# Covering an exposed hydrophobic surface on molybdopterin converting factor

An exposed hydrophobic surface poses a problem of fit: a binder must cover greasy side chains closely while leaving nearby charges and backbone groups with water or a polar partner. Here that surface, formed by strands, loops and the edge of a helix, belonged to molybdopterin converting factor from Actinomycetes, and the binder was a 67-residue miniprotein. Every structure and binding effect described here was computed, with none measured.

Target sequence: MRYWAAAKAAAGRHEETFTASTLSDLLEQVRQKYEGNAAMLAVLARSSFLVNATPVGVRPHHEVVLEPGWIVEVLPPFAGG

Starting binder: GTITIDATVSSDWSRRDILYYAWFKFLRKAKRLGVVILDPDPAAIPRRVREYRLRGKRATVIFNTDN

Backbone model:
């Protein structure tokens, strides 16, 4: 996991490592780790994801298979200006 | 200055997805060209996007390199 913008601020870190086989599994682990952090959970719910530099797009998260060494980018919506 | 990113994209990607995809390509291209980008966070996209074109599966995104 690599966190950007509001996600980086909410997590309090730029990146961290998890072991997961799908994006759905990864995101559930992240939600459990940040349980009680309402800002982080809200940011995650509205964020887009890139898996190994490729947007997930409309793919269901349980269909997105992860490989070792891949980076998942967490990308909140552009800041409302 | 500007850097142009021309990429093949999927019809399943939103405009935001395409901009994020292009952003990381832009950062890599800037590094290859020796161009310093002081704000690598994608939050900079609205400030740096000069042009966005999507025609079929081809997207062209032009980013401002000024700091």

The binder's first helix lay across target Leu50, Leu75 and Phe78. The loop before it reached target Thr54, Pro55 and Val58, while the second helix and its preceding loop met target Trp4, Ala5 and Phe78. Each step mutated the best binder so far, called the template, and was compared with it.

## The two helices and their loops

Step 1 combined R16F, F24T and P42F, and was predicted to destabilize the complex. In the template's first helix, Arg16 hydrogen-bonded to target Ser48 and Phe24 covered target Trp4, Leu50 and Leu75. Pro42, in the second helix, also met that tryptophan and Leu75. The variant could not be placed reliably. Threonine may have been too small to replace a ring, but no mutation was isolated, and the template stayed.

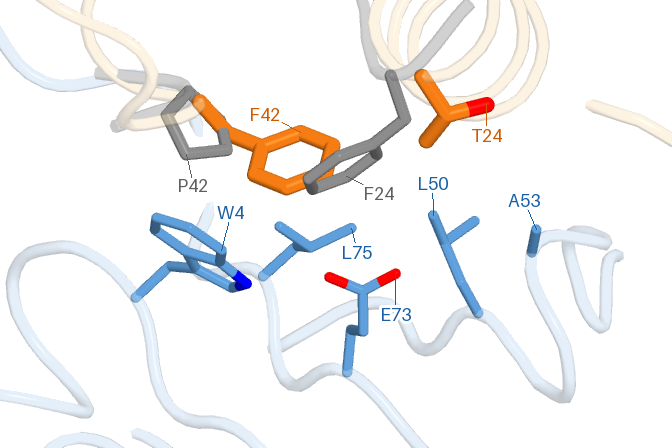
P42F and F24T near target Trp4, Leu50 and Leu75, with old side chains in gray, new ones in orange and target residues in blue. Dashes in these pictures mark polar contacts in a single prediction; the discussion ignores those that don't recur across predictions.

Step 2, Y20N in the first helix, was expected to help. Tyrosine had touched target Leu50, Leu75 and Phe78 and hydrogen-bonded to the backbone of target Pro76. Asparagine kept only the Leu75 and Phe78 contacts. Lost contacts do not explain a gain, though the large ring may have crowded the interface. Y20N entered the template.

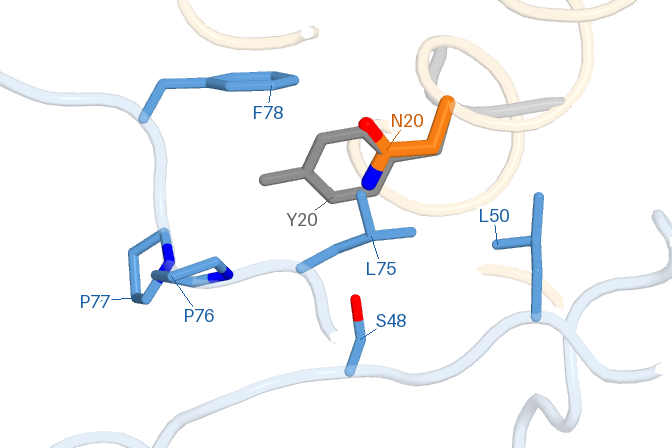
Y20N beside target Leu50, Leu75, Pro76 and Phe78.

In step 3, R16A, L19A and D41P together were expected to hurt. Both alanines lost hold of target Phe78, and position 16 also gave up a hydrogen bond to the backbone of target Arg46. In the loop, proline touched target Trp4 and Leu75 but could replace neither aspartate's salt bridge to target Lys8 nor its hydrogen bond to the Ala5 backbone. Shifts in neighbouring contacts apparently did not compensate, and the set was dropped.

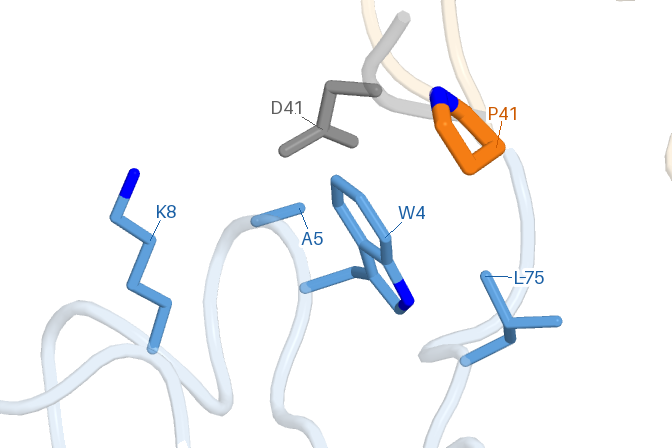
D41P beside target Trp4, Ala5, Lys8 and Leu75.

Step 4 made W13L, in the loop before the first helix, and was predicted to destabilize the complex. Tryptophan had spanned target Thr54 and Pro55. Leucine reached only the proline, and binder Asp17 lost its own contact there. A broad ring probably covered this target loop better, so Trp13 remained.

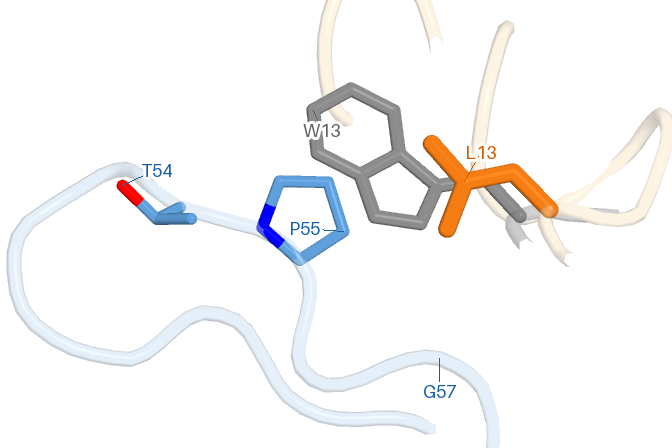
W13L against target Thr54 and Pro55.

The pair in step 5, D12H and P42Y, was expected to hurt badly. Binder Asp12 had rested on target Val58, and Pro42 on target Trp4 and Leu75. No trustworthy arrangement emerged for the variant, leaving the cause unresolved and the template unchanged.

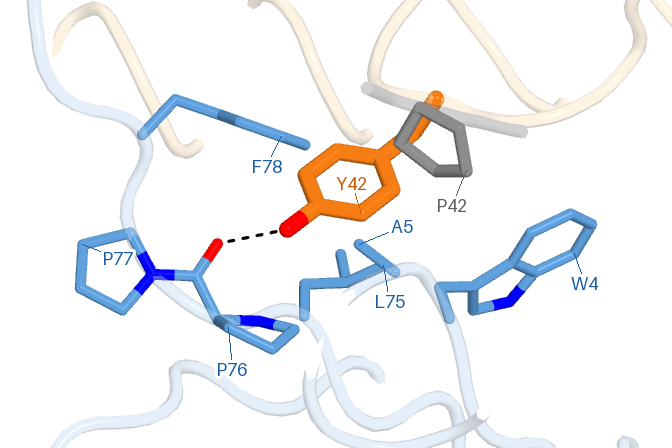
P42Y near target Trp4, Leu75 and Pro76.

Step 6 brought R16F and P42H, which were predicted to stabilize the complex. Phe16 gave up arginine's backbone hydrogen bond but extended its reach from target Pro77 and Phe78 to Ser48, Leu75 and Pro76, a largely nonpolar bed suited to a ring. His42 kept proline's contacts and added a hydrogen bond to the backbone of target Pro76. Binder Leu19 and Asn20 lost touch with target Phe78. Either mutation could have supplied the gain, and both were carried forward.

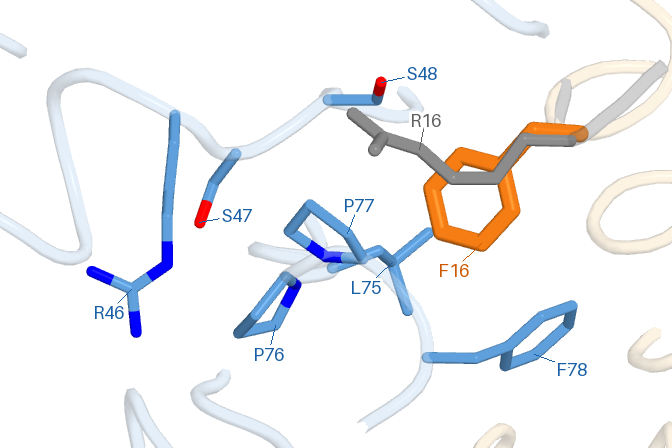
R16F among target Ser48, Leu75, Pro76, Pro77 and Phe78.

## Outlying positions and the binding face

With L38K in a loop and I62T in the third strand, step 7 was predicted to leave binding about the same. Neither position held a lasting target contact before or after, which fitted the neutral result. The pair was not adopted.

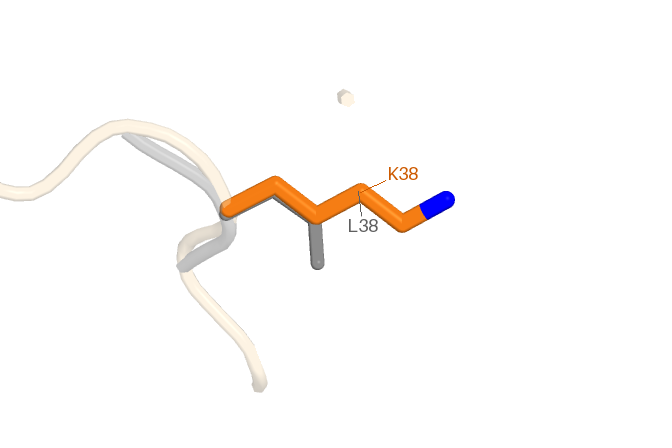
L38K, with no target residue close enough to be shown.

Step 8 introduced A44N in the second helix with D66N and N67Q at the C-terminus, and was expected to help. None of these residues engaged the target steadily in either form, so contacts offered no explanation. All three joined the template.

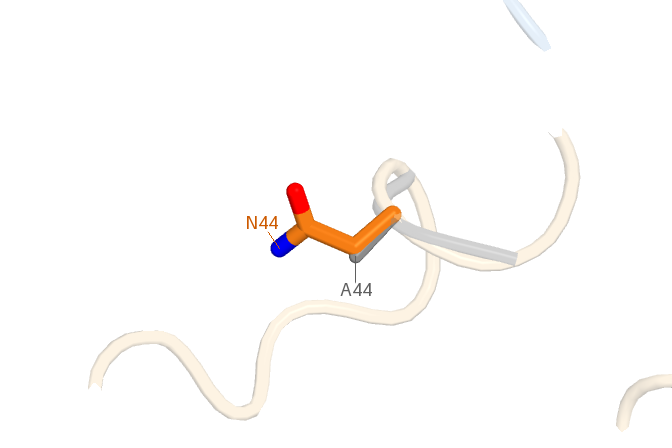
A44N, with no target residue in range.

For step 9, D12G, F16W and R28W, the prediction was a strongly destabilized complex. Gly12 formed a backbone-to-backbone hydrogen bond with target Val58, but Trp16 retained only target Phe78 from phenylalanine's broad footprint. Position 28 lost a marginal contact with target Ala53, and binder Trp13 left target Thr54. The larger ring at 16 may have fitted poorly, though it was not tested alone. The template stood.

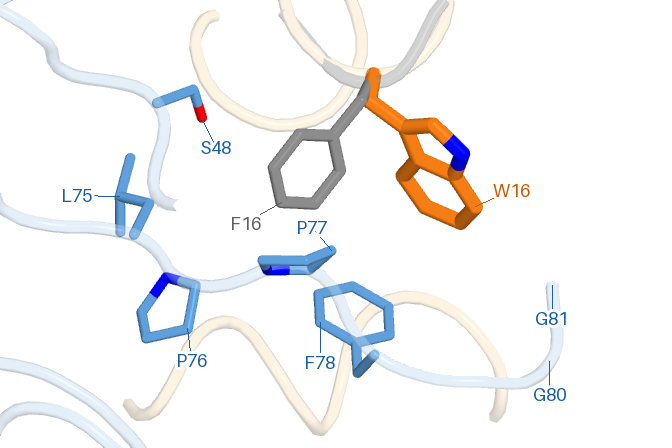
F16W near target Ser48, Leu75, Pro76, Pro77 and Phe78.

W13I and D17S, in step 10, were expected to hurt severely. Both original residues had leaned on target Pro55, and the variant's position on the target was uncertain. As in step 4, a smaller residue at 13 probably left that loop poorly covered, although Ser17 could have contributed. Neither was kept.

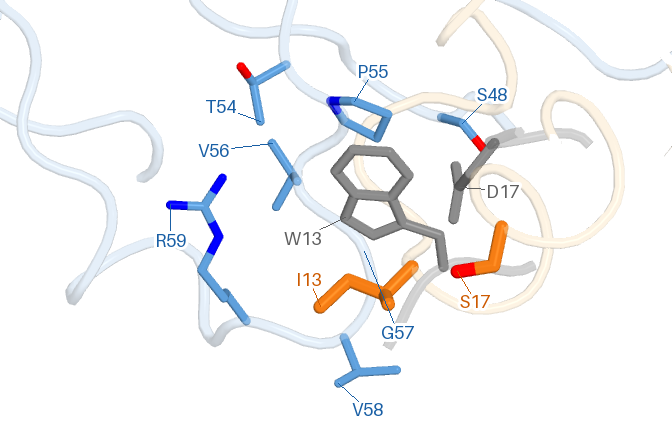
D17S and W13I near target Thr54 and Pro55, with the variant laid onto the earlier design's pose.

Step 11 paired D6E, in the first strand, with I62T and was predicted to stabilize the complex. Neither site made a persistent target contact before or after, so any effect was presumably indirect. I62T had also appeared in neutral step 7, but with a different partner, leaving the credit unsettled. Both entered the template.

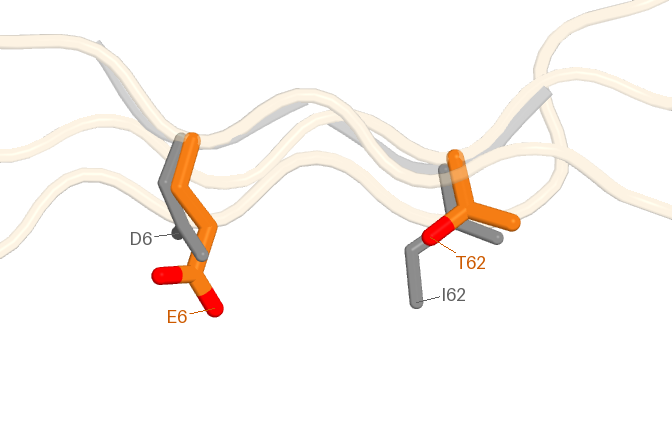
D6E and I62T, with no target residue near enough to be drawn.

## Around target Trp4, Leu75 and Phe78

Step 12, P40Y with P46M, was expected to hurt considerably. The new residues met the same partners as the prolines, target Trp4 and Phe78 respectively. However, while binder His42 gained packing against target Pro76, Phe16 lost target Ser48, Leu75 and Pro76. The rigid prolines may have kept the binder properly seated, and they stayed.

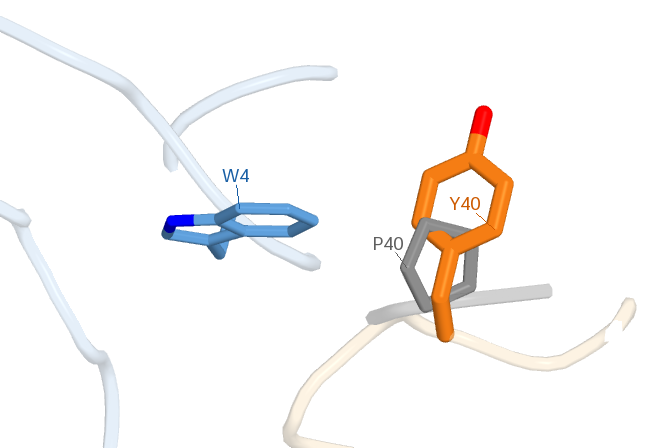
P40Y beside target Trp4.

A large loss of stability was predicted for step 13, H42P and I45A. Restoring proline removed the hydrogen bond to the backbone of target Pro76, since proline has no donor. Alanine fell short of target Phe78, which isoleucine had reached, and binder Pro40 lost target Trp4. Both mutations plausibly contributed, and both were discarded.

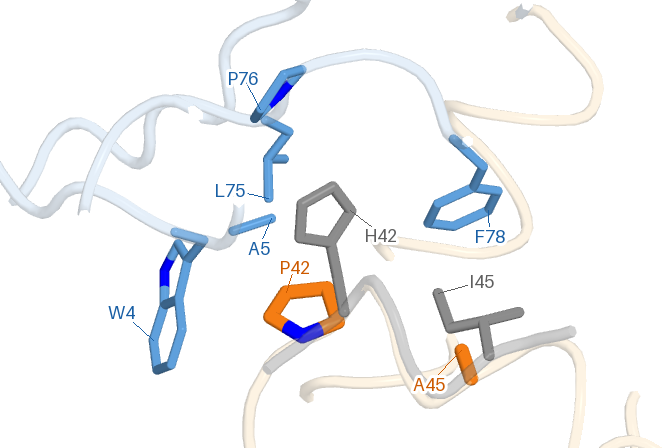
H42P and I45A near target Trp4, Pro76 and Phe78.

Step 14 combined F16R, D17S and F24L and was predicted to destabilize the complex greatly. It removed both phenylalanines that bore on target Leu75 and altered a contact with target Pro55. No dependable binding geometry resulted, perhaps because too much aromatic cover went at once. The template was retained.

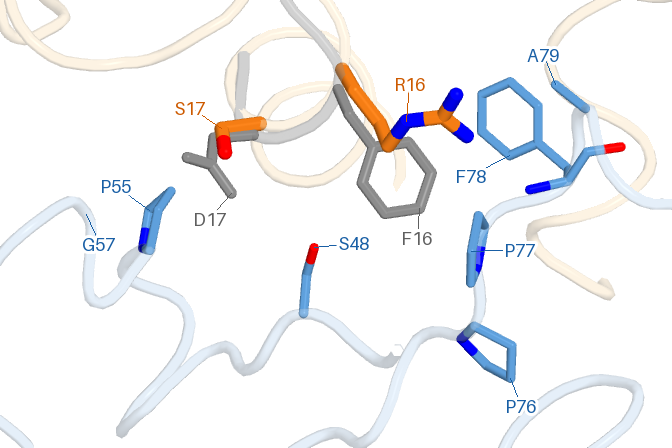
F16R and D17S near target Ser48, Pro55, Pro77 and Phe78.

In step 15, D41A by itself was expected to do great harm. Aspartate had touched target Trp4 and Ala5, hydrogen-bonded to the Ala5 backbone and paired with target Lys8. With alanine, the model could not settle on a placement. Together with step 3, this suggested that the carboxylate anchored this edge, and Asp41 stayed.

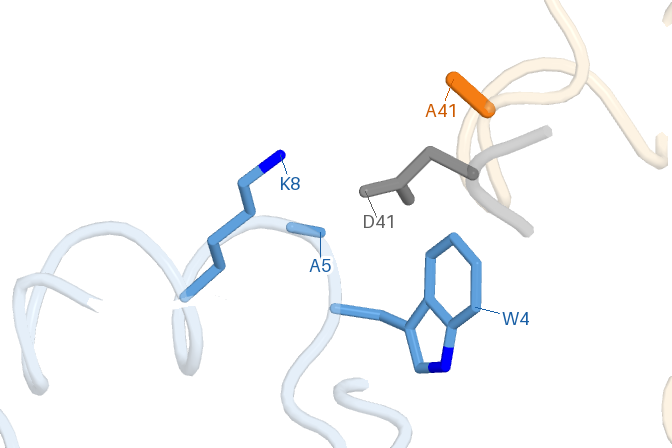
D41A beside target Trp4, Ala5 and Lys8.

Step 16, F24H, was predicted to destabilize the complex markedly. Phenylalanine had lain against target Trp4, Leu50, Glu73 and Leu75. Histidine instead touched target Ala53 and hydrogen-bonded to Glu73, while binder Phe16 lost target Pro76. The polar bond apparently could not repay the lost hydrophobic cover, so phenylalanine remained.

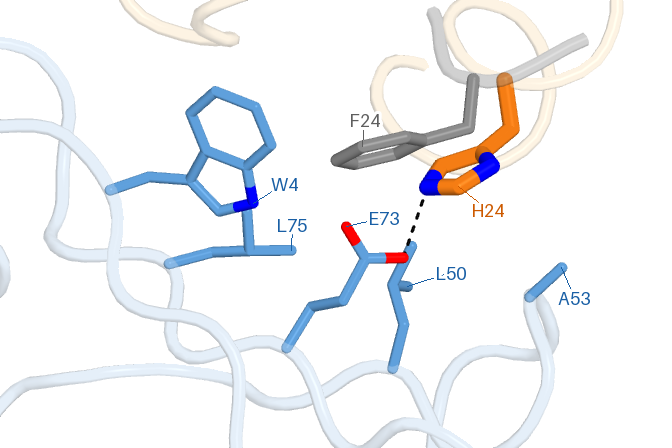
F24H among target Trp4, Leu50, Ala53, Glu73 and Leu75.

Y21Q and F24R, in step 17, were expected to hurt substantially. Gln21 kept target Pro55 but lost Ala53. Arg24 touched target Trp4 and formed a salt bridge with Glu73, yet abandoned both leucines. Binder Asp12 gained a backbone hydrogen bond to target Val58, but Phe16 lost target Pro76 and Asp41 lost its salt bridge. Polar pairing again seemed a poor trade for nonpolar packing, and the pair was rejected.

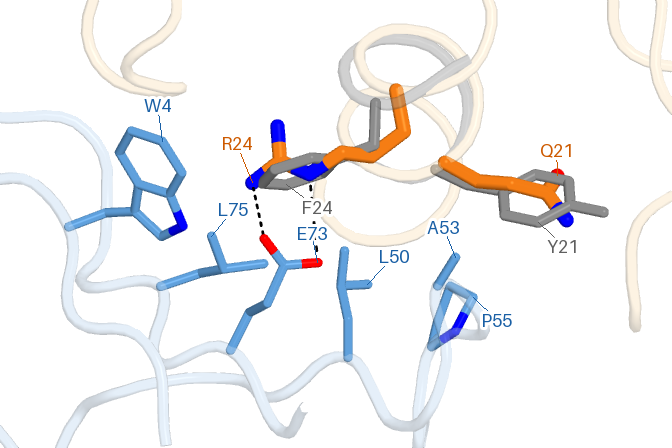
F24R and Y21Q near target Trp4, Leu50, Pro55, Glu73 and Leu75.

Step 18 made W13F, F16L and H42Y, and was predicted to be strongly destabilizing. It shrank the side chains covering target Thr54–Pro55 and Leu75–Phe78 and replaced the histidine bonded to the Pro76 backbone. The variant had no credible placement, so the causes could not be separated, and the template stood.

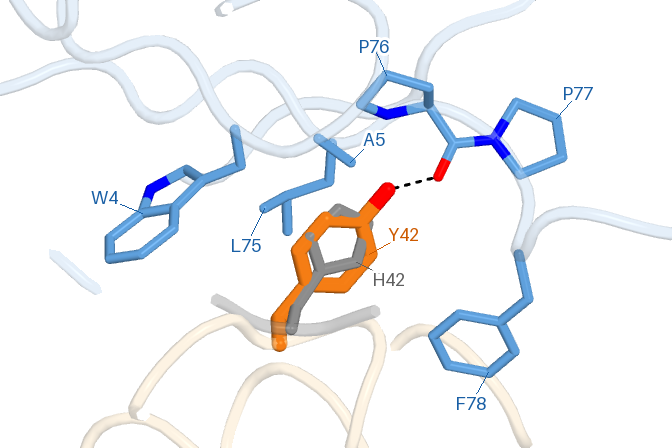
H42Y near target Trp4, Leu75 and Pro76.

## The whole interface

The best design was the template from step 11, carrying D6E, R16F, Y20N, P42H, A44N, I62T, D66N and N67Q. It was predicted to bind far better than the start, with a confidently modelled interface.

Final binder: GTITIEATVSSDWSRFDILNYAWFKFLRKAKRLGVVILDPDHANIPRRVREYRLRGKRATVTFNTNQ

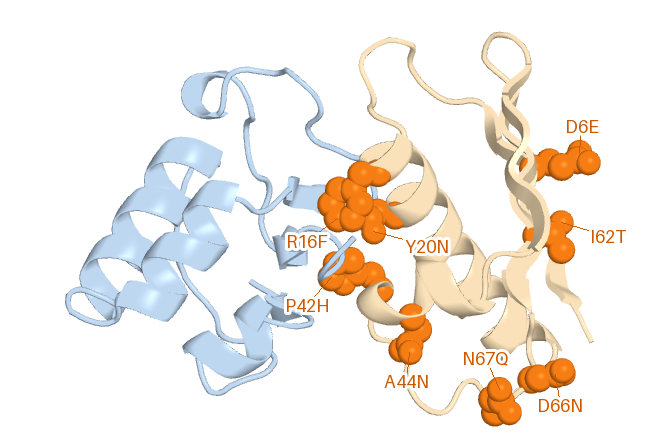
The final complex, with the target in pale blue, the binder in pale orange and side chains that differ from the start as orange spheres.

The predictions favored a nonpolar ring at binder position 24, over target Trp4, Leu50 and Leu75, and a broad tryptophan at 13, over target Thr54 and Pro55. They favored aspartate at 41, facing target Lys8 and the Ala5 backbone, and the smaller asparagine over tyrosine at 20. Evidence from combined mutations also supported phenylalanine at 16 along target Leu75–Phe78, histidine at 42 as a donor to the target's Pro76 backbone, and keeping binder Tyr21, Pro40, Ile45 and Pro46.

The predictions argued against shrinking Trp13, removing the carboxylate at 41, or trading hydrophobic cover at 24 for a polar bond to target Glu73. Tryptophan at 16 and phenylalanine or tyrosine at 42 appeared only in disfavored combinations, which made them doubtful choices.